Side-chain changes in a minibinder against a DUF4920 domain protein

The target is a DUF4920 domain-containing protein from Alteromonadales, and the sequence used here may cover just one domain of it. The site spans several strands, their adjoining loops and a helix. The binder is an 83-residue minibinder that meets it mainly through strands and loops.

Target sequence: MPILNKNKRVLGALLTFASLSMSGVSHAETLHFGEALTHQPPVAVSAILASPEAYLDKTVTIEGTVVGVCSMRGCWADIASDARFQKLRLKVQDGDMVFPMHAKGRKAIATGKLYAVHLSQAQTQRYLAALAKRNGEDFDPKTVTEGMAIYQVEPVAVDILD

Starting binder sequence: MREKALALAREAIAAAEQTGDTVVFRELFADDGVYRAVYWLNANGDIVYEFEFYDNDNLGDLMPDIFFLTDSKQDLLDFLEEL

This is the structural model for those sequences.
Amino acid sequence: MPILNKNKRVLGALLTFASLSMSGVSHAETLHFGEALTHQPPVAVSAILASPEAYLDKTVTIEGTVVGVCSMRGCWADIASDARFQKLRLKVQDGDMVFPMHAKGRKAIATGKLYAVHLSQAQTQRYLAALAKRNGEDFDPKTVTEGMAIYQVEPVAVDILD
Amino acid sequence: MREKALALAREAIAAAEQTGDTVVFRELFADDGVYRAVYWLNANGDIVYEFEFYDNDNLGDLMPDIFFLTDSKQDLLDFLEEL
């Protein structure tokens, strides 16, 4: 009578090791939008906004906490500055990137072009009046005779981190 | 406008104080536009209280029609009382 059944027990043990290789990721995943690129070291948002002409029409990399997202179309996200009361908007054409509401509170790193946008005279008056009130300063809206420029980034790559 | 702005700001402040979250974001979609109240910490851990309003012809655009940022919740509420 042949005693050749010892090999079946060894095969059962090998199948057990295969089932242990699957592990789930329990953390929020990095979200990626746009081009597959390696971000350069970030420039401080405060440095850009202190001298926007030095960065105008140039590619910049910025980072910071996402403090706002367009709830209508997801076409913009606001990045908090390292300076108080500053933020810098990432703005895309509708459908190019769709930033989700759950990006809020997460750190982002973004690479893209800084560009200027002209406000209306009315928008400029309201912005300057609000700044003056925050700073305890007098403001005469009649001194505003034209719209001012503000700055935004058109991103080519955005990563939403943890 | 004033009542909606105050109610939304008080809601955001209460949520920030109750949760301890680093960002609290509240929106109200109303007939006259969109109201936003935000609490957030900057990279240095400084507190920011923010209010924004976008009227219906400015939704999701460049700048809000009304905005205010401060480090004092009382300053925010005082600003909104004047709307």
């Amino acid at each position: 009578m042949p005693i050749l059944n010892k090999n079946k027990r060894v095969l059962g043990a090998l199948l057990t090791f295969a089932s242990l290789s699957m592990s789930g990721v329990s953390h929020a995943e990095t979200l990626h939008f746009g081009e597959a690129l390696t971000h350069q070291p970030p420039v401080a948002v405060s440095a850009i906004l202190a001298s926007p002409e030095a960065y105008l029409d140039k590619t910049v990399t910025i980072e910071g906490t996402v403090v706002g997202v367009c709830s209508m179309r997801g076409c913009w996200a606001d990045i908090a500055s390292d300076a108080r009361f500053q933020k810098l908007r990432l703005k895309v054409q509708d459908g190019d990137m769709v930033f989700p509401m759950h990006a809020k509170g997460r750190k982002a790193i973004a690479t893209g072009k800084l560009y200027a946008v002209h406000l209306s005279q009315a928008q400029t008056q309201r912005y300057l009046a609000a700044l003056a009130k925050r700073n305890g300063e007098d403001f005469d809206p009649k001194t505003v005779t034209e719209g001012m420029a503000i700055y935004q980034v058109e991103p080519v790559a955005v990563d939403i981190l943890d | 406008m004033r009542e909606k702005a105050l109610a939304l700001a008080r809601e955001a402040i209460a949520a920030a104080e109750q949760t301890g979250d680093t960002v609290v974001f509240r929106e109200l979609f109303a007939d006259d536009g969109v109201y936003r109240a935000v609490y957030w910490l900057n990279a240095n851990g400084d507190i920011v209280y923010e209010f924004e309003f976008y009227d219906n012809d400015n939704l999701g655009d460049l700048m809000p029609d009304i905005f205010f940022l401060t480090d004092s919740k009382q300053d925010l509420l005082d600003f909104l009382e004047e709307l």

All structures and outcomes are computed, so each shift in binding is a prediction rather than a measurement. Every variant is made from the best design so far and compared with it.

The first variant changes E to Q at position 50, in the binder's third strand, and predicted affinity is far lower. E50 forms a salt bridge with target K87. Glutamine is nearly the same shape but neutral, which suggests that the charge matters. The variant has no reliable pose from which to read new contacts, and E50 stays.

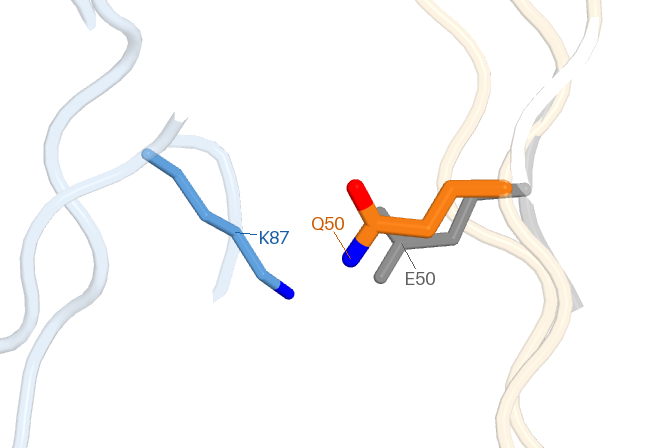
E to Q at position 50, overlaid on the earlier pose near target K87, with the old side chain gray, the new one orange and target residues blue. Throughout, dashed lines are the polar contacts of just the one model drawn; the text follows the consensus of the predictions, so the two can differ.

Changing T to S at position 70, in the fourth strand, leaves predicted affinity about the same. T70 only grazes target F85, and serine grazes target F85 and R134, while binder M63 loses its packing against target I150. The threonine methyl group seems to matter little here. The change is not kept.

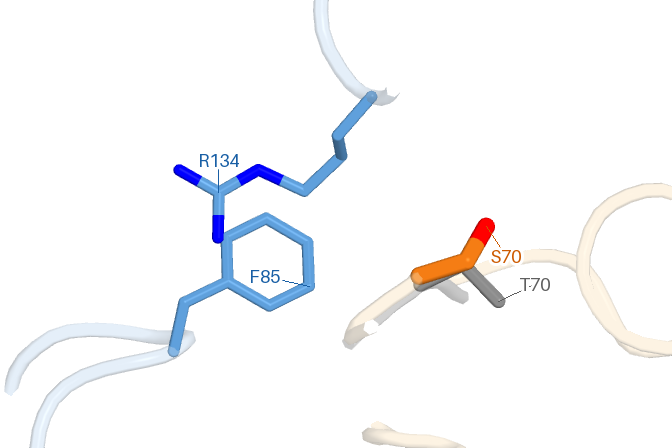
T to S at position 70, with target F85 and R134.

With V to E at position 23, in the first strand, the modelled interaction gets much weaker. V23 rests against target V67 and G105. The variant cannot be placed with confidence, but a carboxylate would probably shed water on this patch without finding a charged partner. Valine is retained.

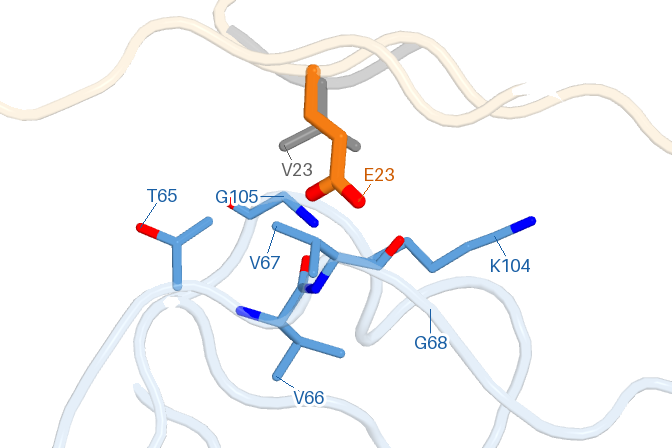
V to E at position 23, overlaid on the earlier pose near target V67, G68, K104 and G105.

A variant with R to Y at position 36, in the second strand, is inferior by the score. R36 lies against target W76, close to the like charges of target K87 and R89. Removing that repulsion might seem helpful, so the old contacts do not explain the loss, and there is no dependable new pose. The variant is set aside.

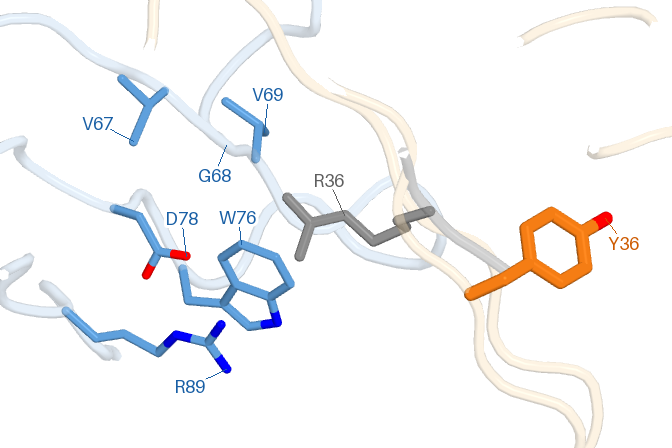
R to Y at position 36, overlaid on the earlier pose near target W76, D78 and R89.

Changing W to S at position 40, also in the second strand, is expected to give a much weaker binder. The tryptophan ring covers target V67 and A80. Although the new pose is uncertain, serine is probably too small and polar to cover that nonpolar surface. W40 stays.

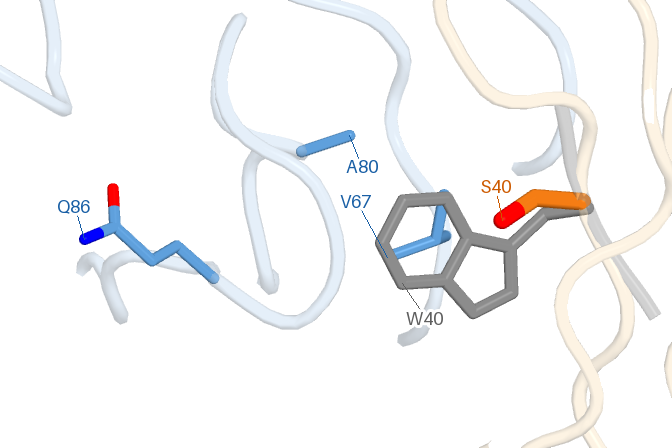
W to S at position 40, overlaid on the earlier pose near target V67, A80 and Q86.

For F to L at position 25, in the first strand, predicted affinity is lower. F25 packs against target G68 and K104. A flat ring can lie close over a glycine, and branched leucine may fit less well, though no trustworthy pose confirms this. The change is dropped.

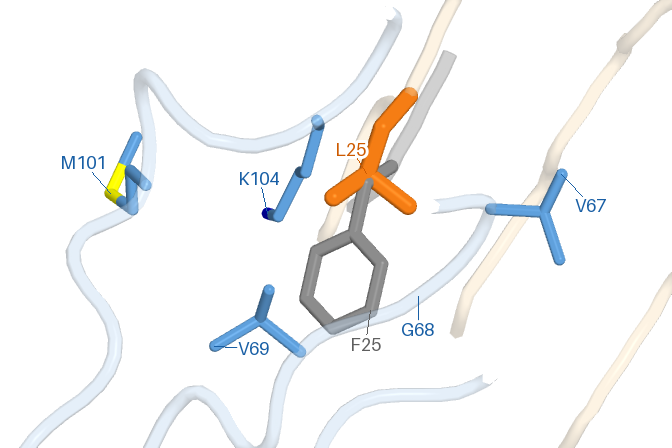
F to L at position 25, with target G68, V69 and K104.

The modelled interaction gets much weaker with E to W at position 50, in the third strand. Tryptophan cannot replace the salt bridge to target K87, and the variant has no clear placement. Bulk may add to the cost, but the glutamine result suggests that losing the charge is enough. E50 is kept.

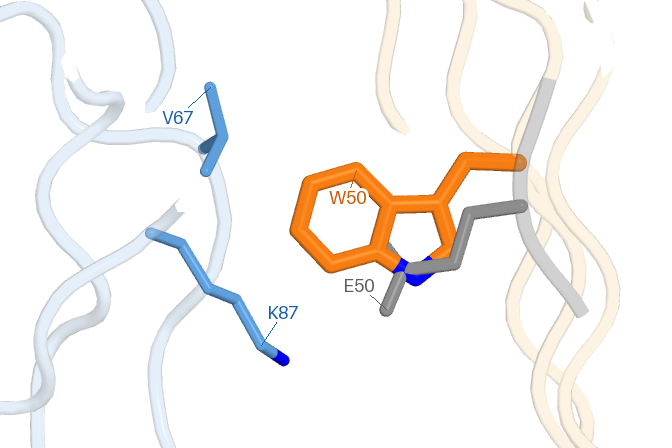
E to W at position 50, with target V67 and K87.

The next variant combines N to S at position 42, in the second strand, with E to F at position 50, and is far inferior by the score. N42 only brushes the target stretch from S81 to R84, whereas E50 pairs with target K87. The new contacts are unresolved. The lost salt bridge is a likely cause, but the two changes cannot be separated here, and neither is kept.

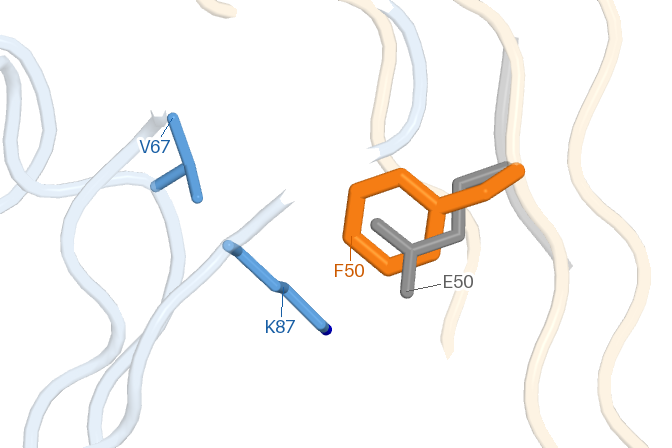
E to F at position 50, overlaid on the earlier pose near target V67 and K87.

With D to A at position 46, in the third strand, predicted affinity is far lower. D46 lies against target R84 and forms a salt bridge with it. Alanine lacks both the charge and the reach, and either could matter, since the variant yields no reliable pose. The starting sequence remains the best design so far.

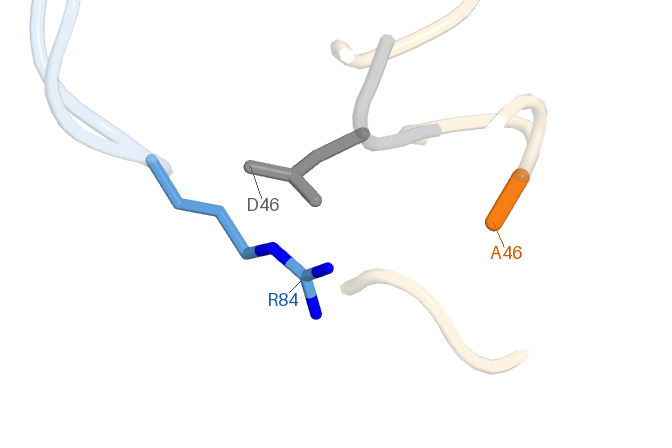
D to A at position 46, overlaid on the earlier pose near target R84.

Further along that strand, E to W at position 52 is expected to make a much weaker binder. E52 sits near the like charge of target D78 but forms a salt bridge with target K87. The placement of tryptophan is uncertain. A large neutral ring plausibly costs more in this charged cluster than relief from repulsion repays, and E52 stays.

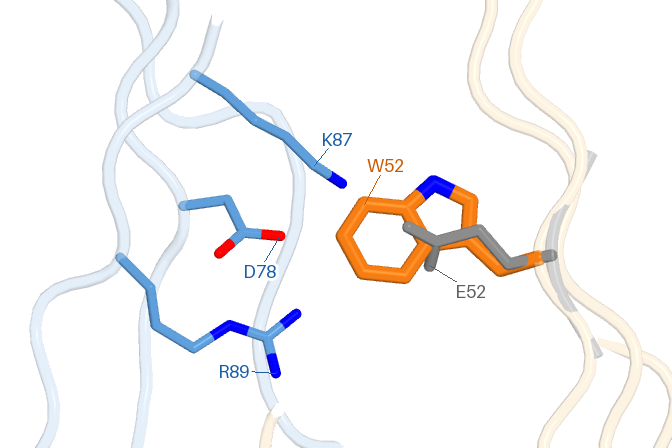
E to W at position 52, overlaid on the earlier pose near target D78, K87 and R89.

When F to Q at position 25 comes with R to Y at position 36, in the first and second strands, the modelled interaction gets stronger. Where F25 packed against target G68 and K104, Q25 keeps the K104 contact and hydrogen bonds to target S71 and the backbone of target V69. Y36 lies against target W76 as arginine did, without bringing positive charge near target K87 and R89. It also packs against target S71 and hydrogen bonds to its backbone.

Elsewhere, binder E27 gains packing against target S71, and binder I47 gains a backbone hydrogen bond to target R84. Binder D46 loses its salt bridge to that arginine, and binder E50 comes near the like charge of target D78. Since Y36 alone lowers predicted affinity, Q25 appears to help in its presence, perhaps through their shared hold on the target's S71 loop. Q25 is not tested alone. Both changes are carried forward.

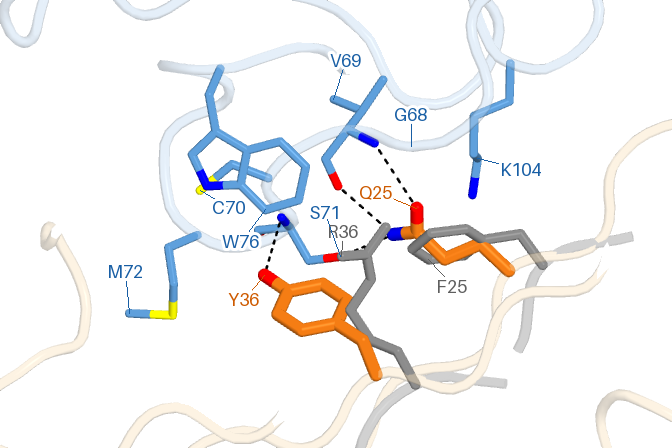
F to Q at position 25 and R to Y at position 36, with target V69, S71, W76 and K104.

In the fourth strand, F to I at position 68 together with T to D at position 70 gives far lower predicted affinity. F68 now lies against A130, K133 and R134 on the target helix, while T70 lightly touches target F85 and R134. Isoleucine may cover the helix poorly, and aspartate tends to disfavor strands. Without a dependable pose or separate variants, neither can be singled out, and both are dropped.

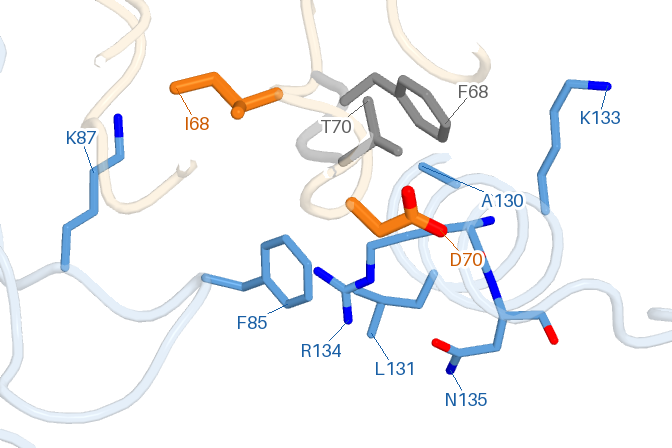
F to I at position 68 and T to D at position 70, overlaid on the earlier pose near target F85, A130, K133 and R134.

A variant with D to G at position 61, in the loop between the third and fourth strands, is far superior by the score. D61 only skims target R89, and glycine skims target K91. Binder I47 loses its backbone hydrogen bond to target R84, and binder L69 and D71 lose packing against target F85 and R84, respectively. These contacts do not explain the gain. Glycine may let the loop adopt a shape that is strained with aspartate. G61 joins the best design so far.

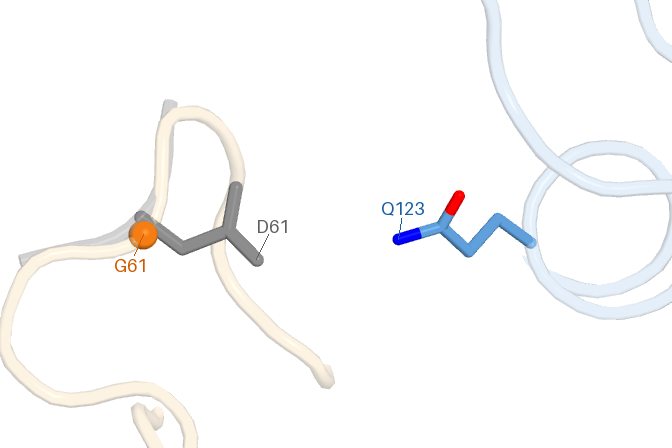
D to G at position 61, with target Q123.

Pairing Y to Q at position 54, in the third strand, with F to W at position 68, in the fourth, makes the modelled interaction much weaker. Y54 hydrogen bonds to target R89, and F68 rests on target A130, K133 and R134. Glutamine may fall short of its partner, or tryptophan may crowd the helix, but the pose is too uncertain to tell. Neither change is kept.

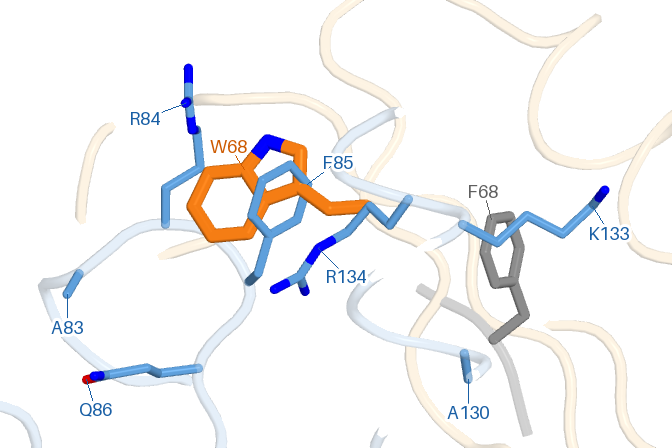
F to W at position 68, overlaid on the earlier pose near target F85, A130, K133 and R134.

Predicted affinity is higher with L to S at position 62, in the loop beside G61. L62 packs against target K91 and V117 and makes a backbone hydrogen bond to target Q152. Serine keeps the V117 contact and that bond, and adds a side-chain hydrogen bond to Q152 and a backbone one to target R89. Binder G60 and G61 also gain backbone hydrogen bonds, to target K91 and R89 respectively. The smaller side chain seems to let the loop settle closer to the target's strands. S62 is carried forward.

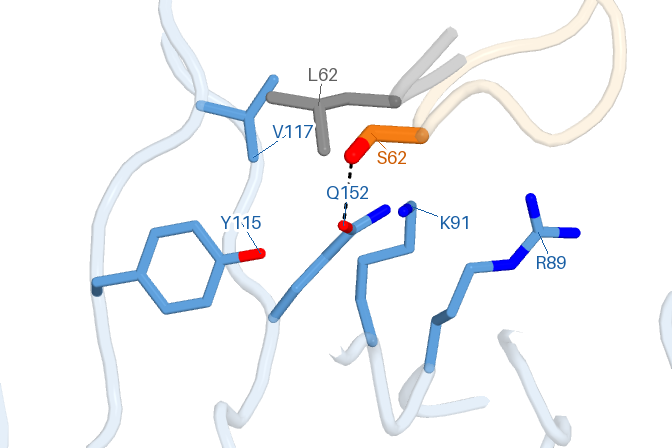
L to S at position 62, with target R89, K91, V117 and Q152.

A variant carrying E to R at position 50 and L to F at position 69, in the third and fourth strands, is expected to be a much weaker binder. In the best design so far, E50 pairs with target K87 near target D78, and L69 again touches target F85. No reliable pose emerges. Reversing the charge beside K87 is a likely cause, in line with the other replacements of E50, although the effect of F69 is unknown. Both changes are discarded.

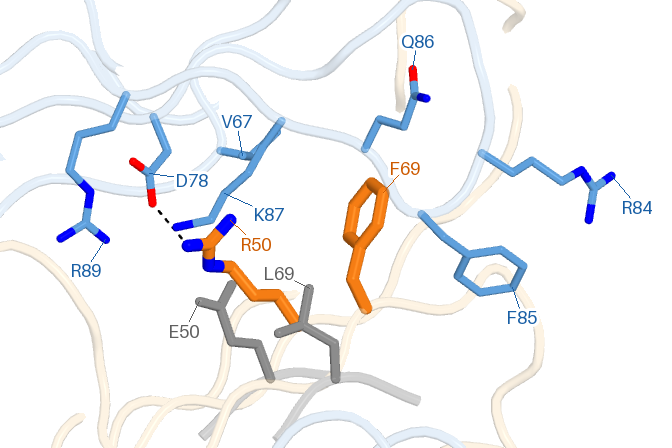
E to R at position 50 and L to F at position 69, with target D78, F85 and K87.

Changing F to Y at position 68, in the fourth strand, leaves the modelled interaction essentially unchanged. Tyrosine keeps the packing against target A130, K133 and R134 and hydrogen bonds to the R134 backbone. Binder L69 gains a backbone hydrogen bond to the same arginine, and binder T70 packs against it. The added bonds may only repay the cost of taking polar groups out of water. F68 stays.

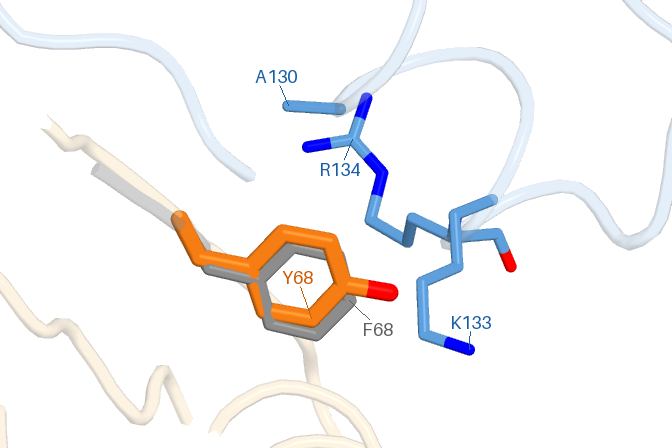
F to Y at position 68, with target A130, K133 and R134.

With F to D at position 79, in the binder's second helix, predicted affinity is lower. F79 lies against target K133. Aspartate keeps that contact and adds a salt bridge, but binder F68 loses its packing against target R134. The ring may help support the neighboring packing in a way that an ion pair cannot. F79 is retained.

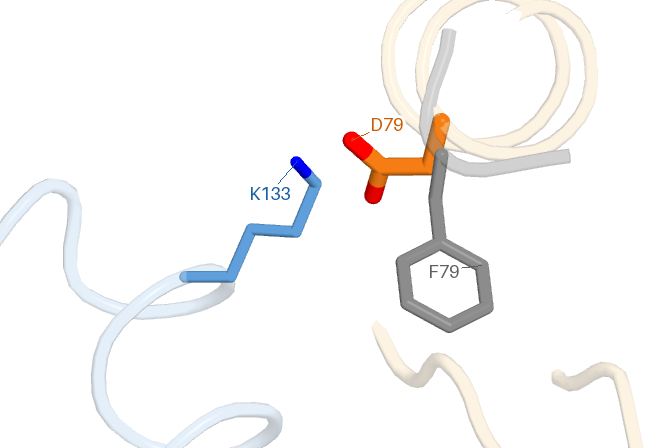
F to D at position 79, with target K133.

The best design overall carries F to Q at position 25, R to Y at position 36, D to G at position 61 and L to S at position 62. Its predicted affinity is far higher than that of the start, and its interface is modelled with confidence.

Final binder sequence: MREKALALAREAIAAAEQTGDTVVQRELFADDGVYYAVYWLNANGDIVYEFEFYDNDNLGGSMPDIFFLTDSKQDLLDFLEEL

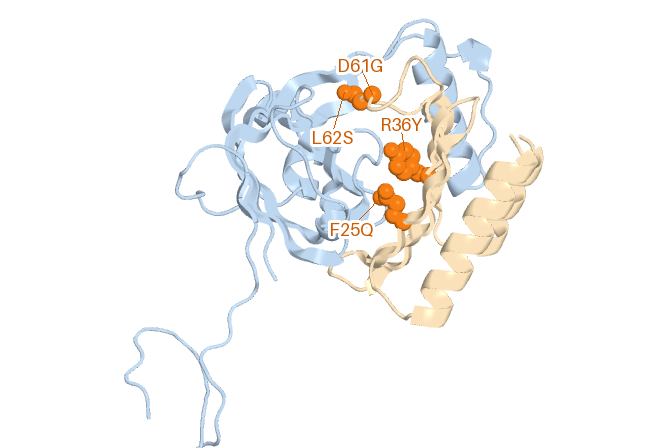
The final complex, with the target pale blue, the binder pale orange and the side chains that differ from the start as orange spheres.

The predictions favor a binder with acidic side chains along its third strand, with E50 facing target K87, E52 facing target K87 and R89, and D46 beside target R84. They favor nonpolar cover for target V67 from binder V23 and W40, and aromatic rings against the target helix, with F or Y at position 68 and F at position 79. Near target S71 they prefer hydrogen bonding from binder Q25 and Y36 together. In the binder loop they prefer small residues, G61 and S62, with the backbone free to bond to target R89, K91 and Q152.

The predictions argue against removing or reversing those negative charges, placing an acid at position 23 or 79, shrinking W40 to serine, putting leucine at position 25, and using Y36 without Q25. They also suggest that an extra hydrogen bond or salt bridge is no guarantee of a gain, particularly when it comes at the expense of aromatic packing.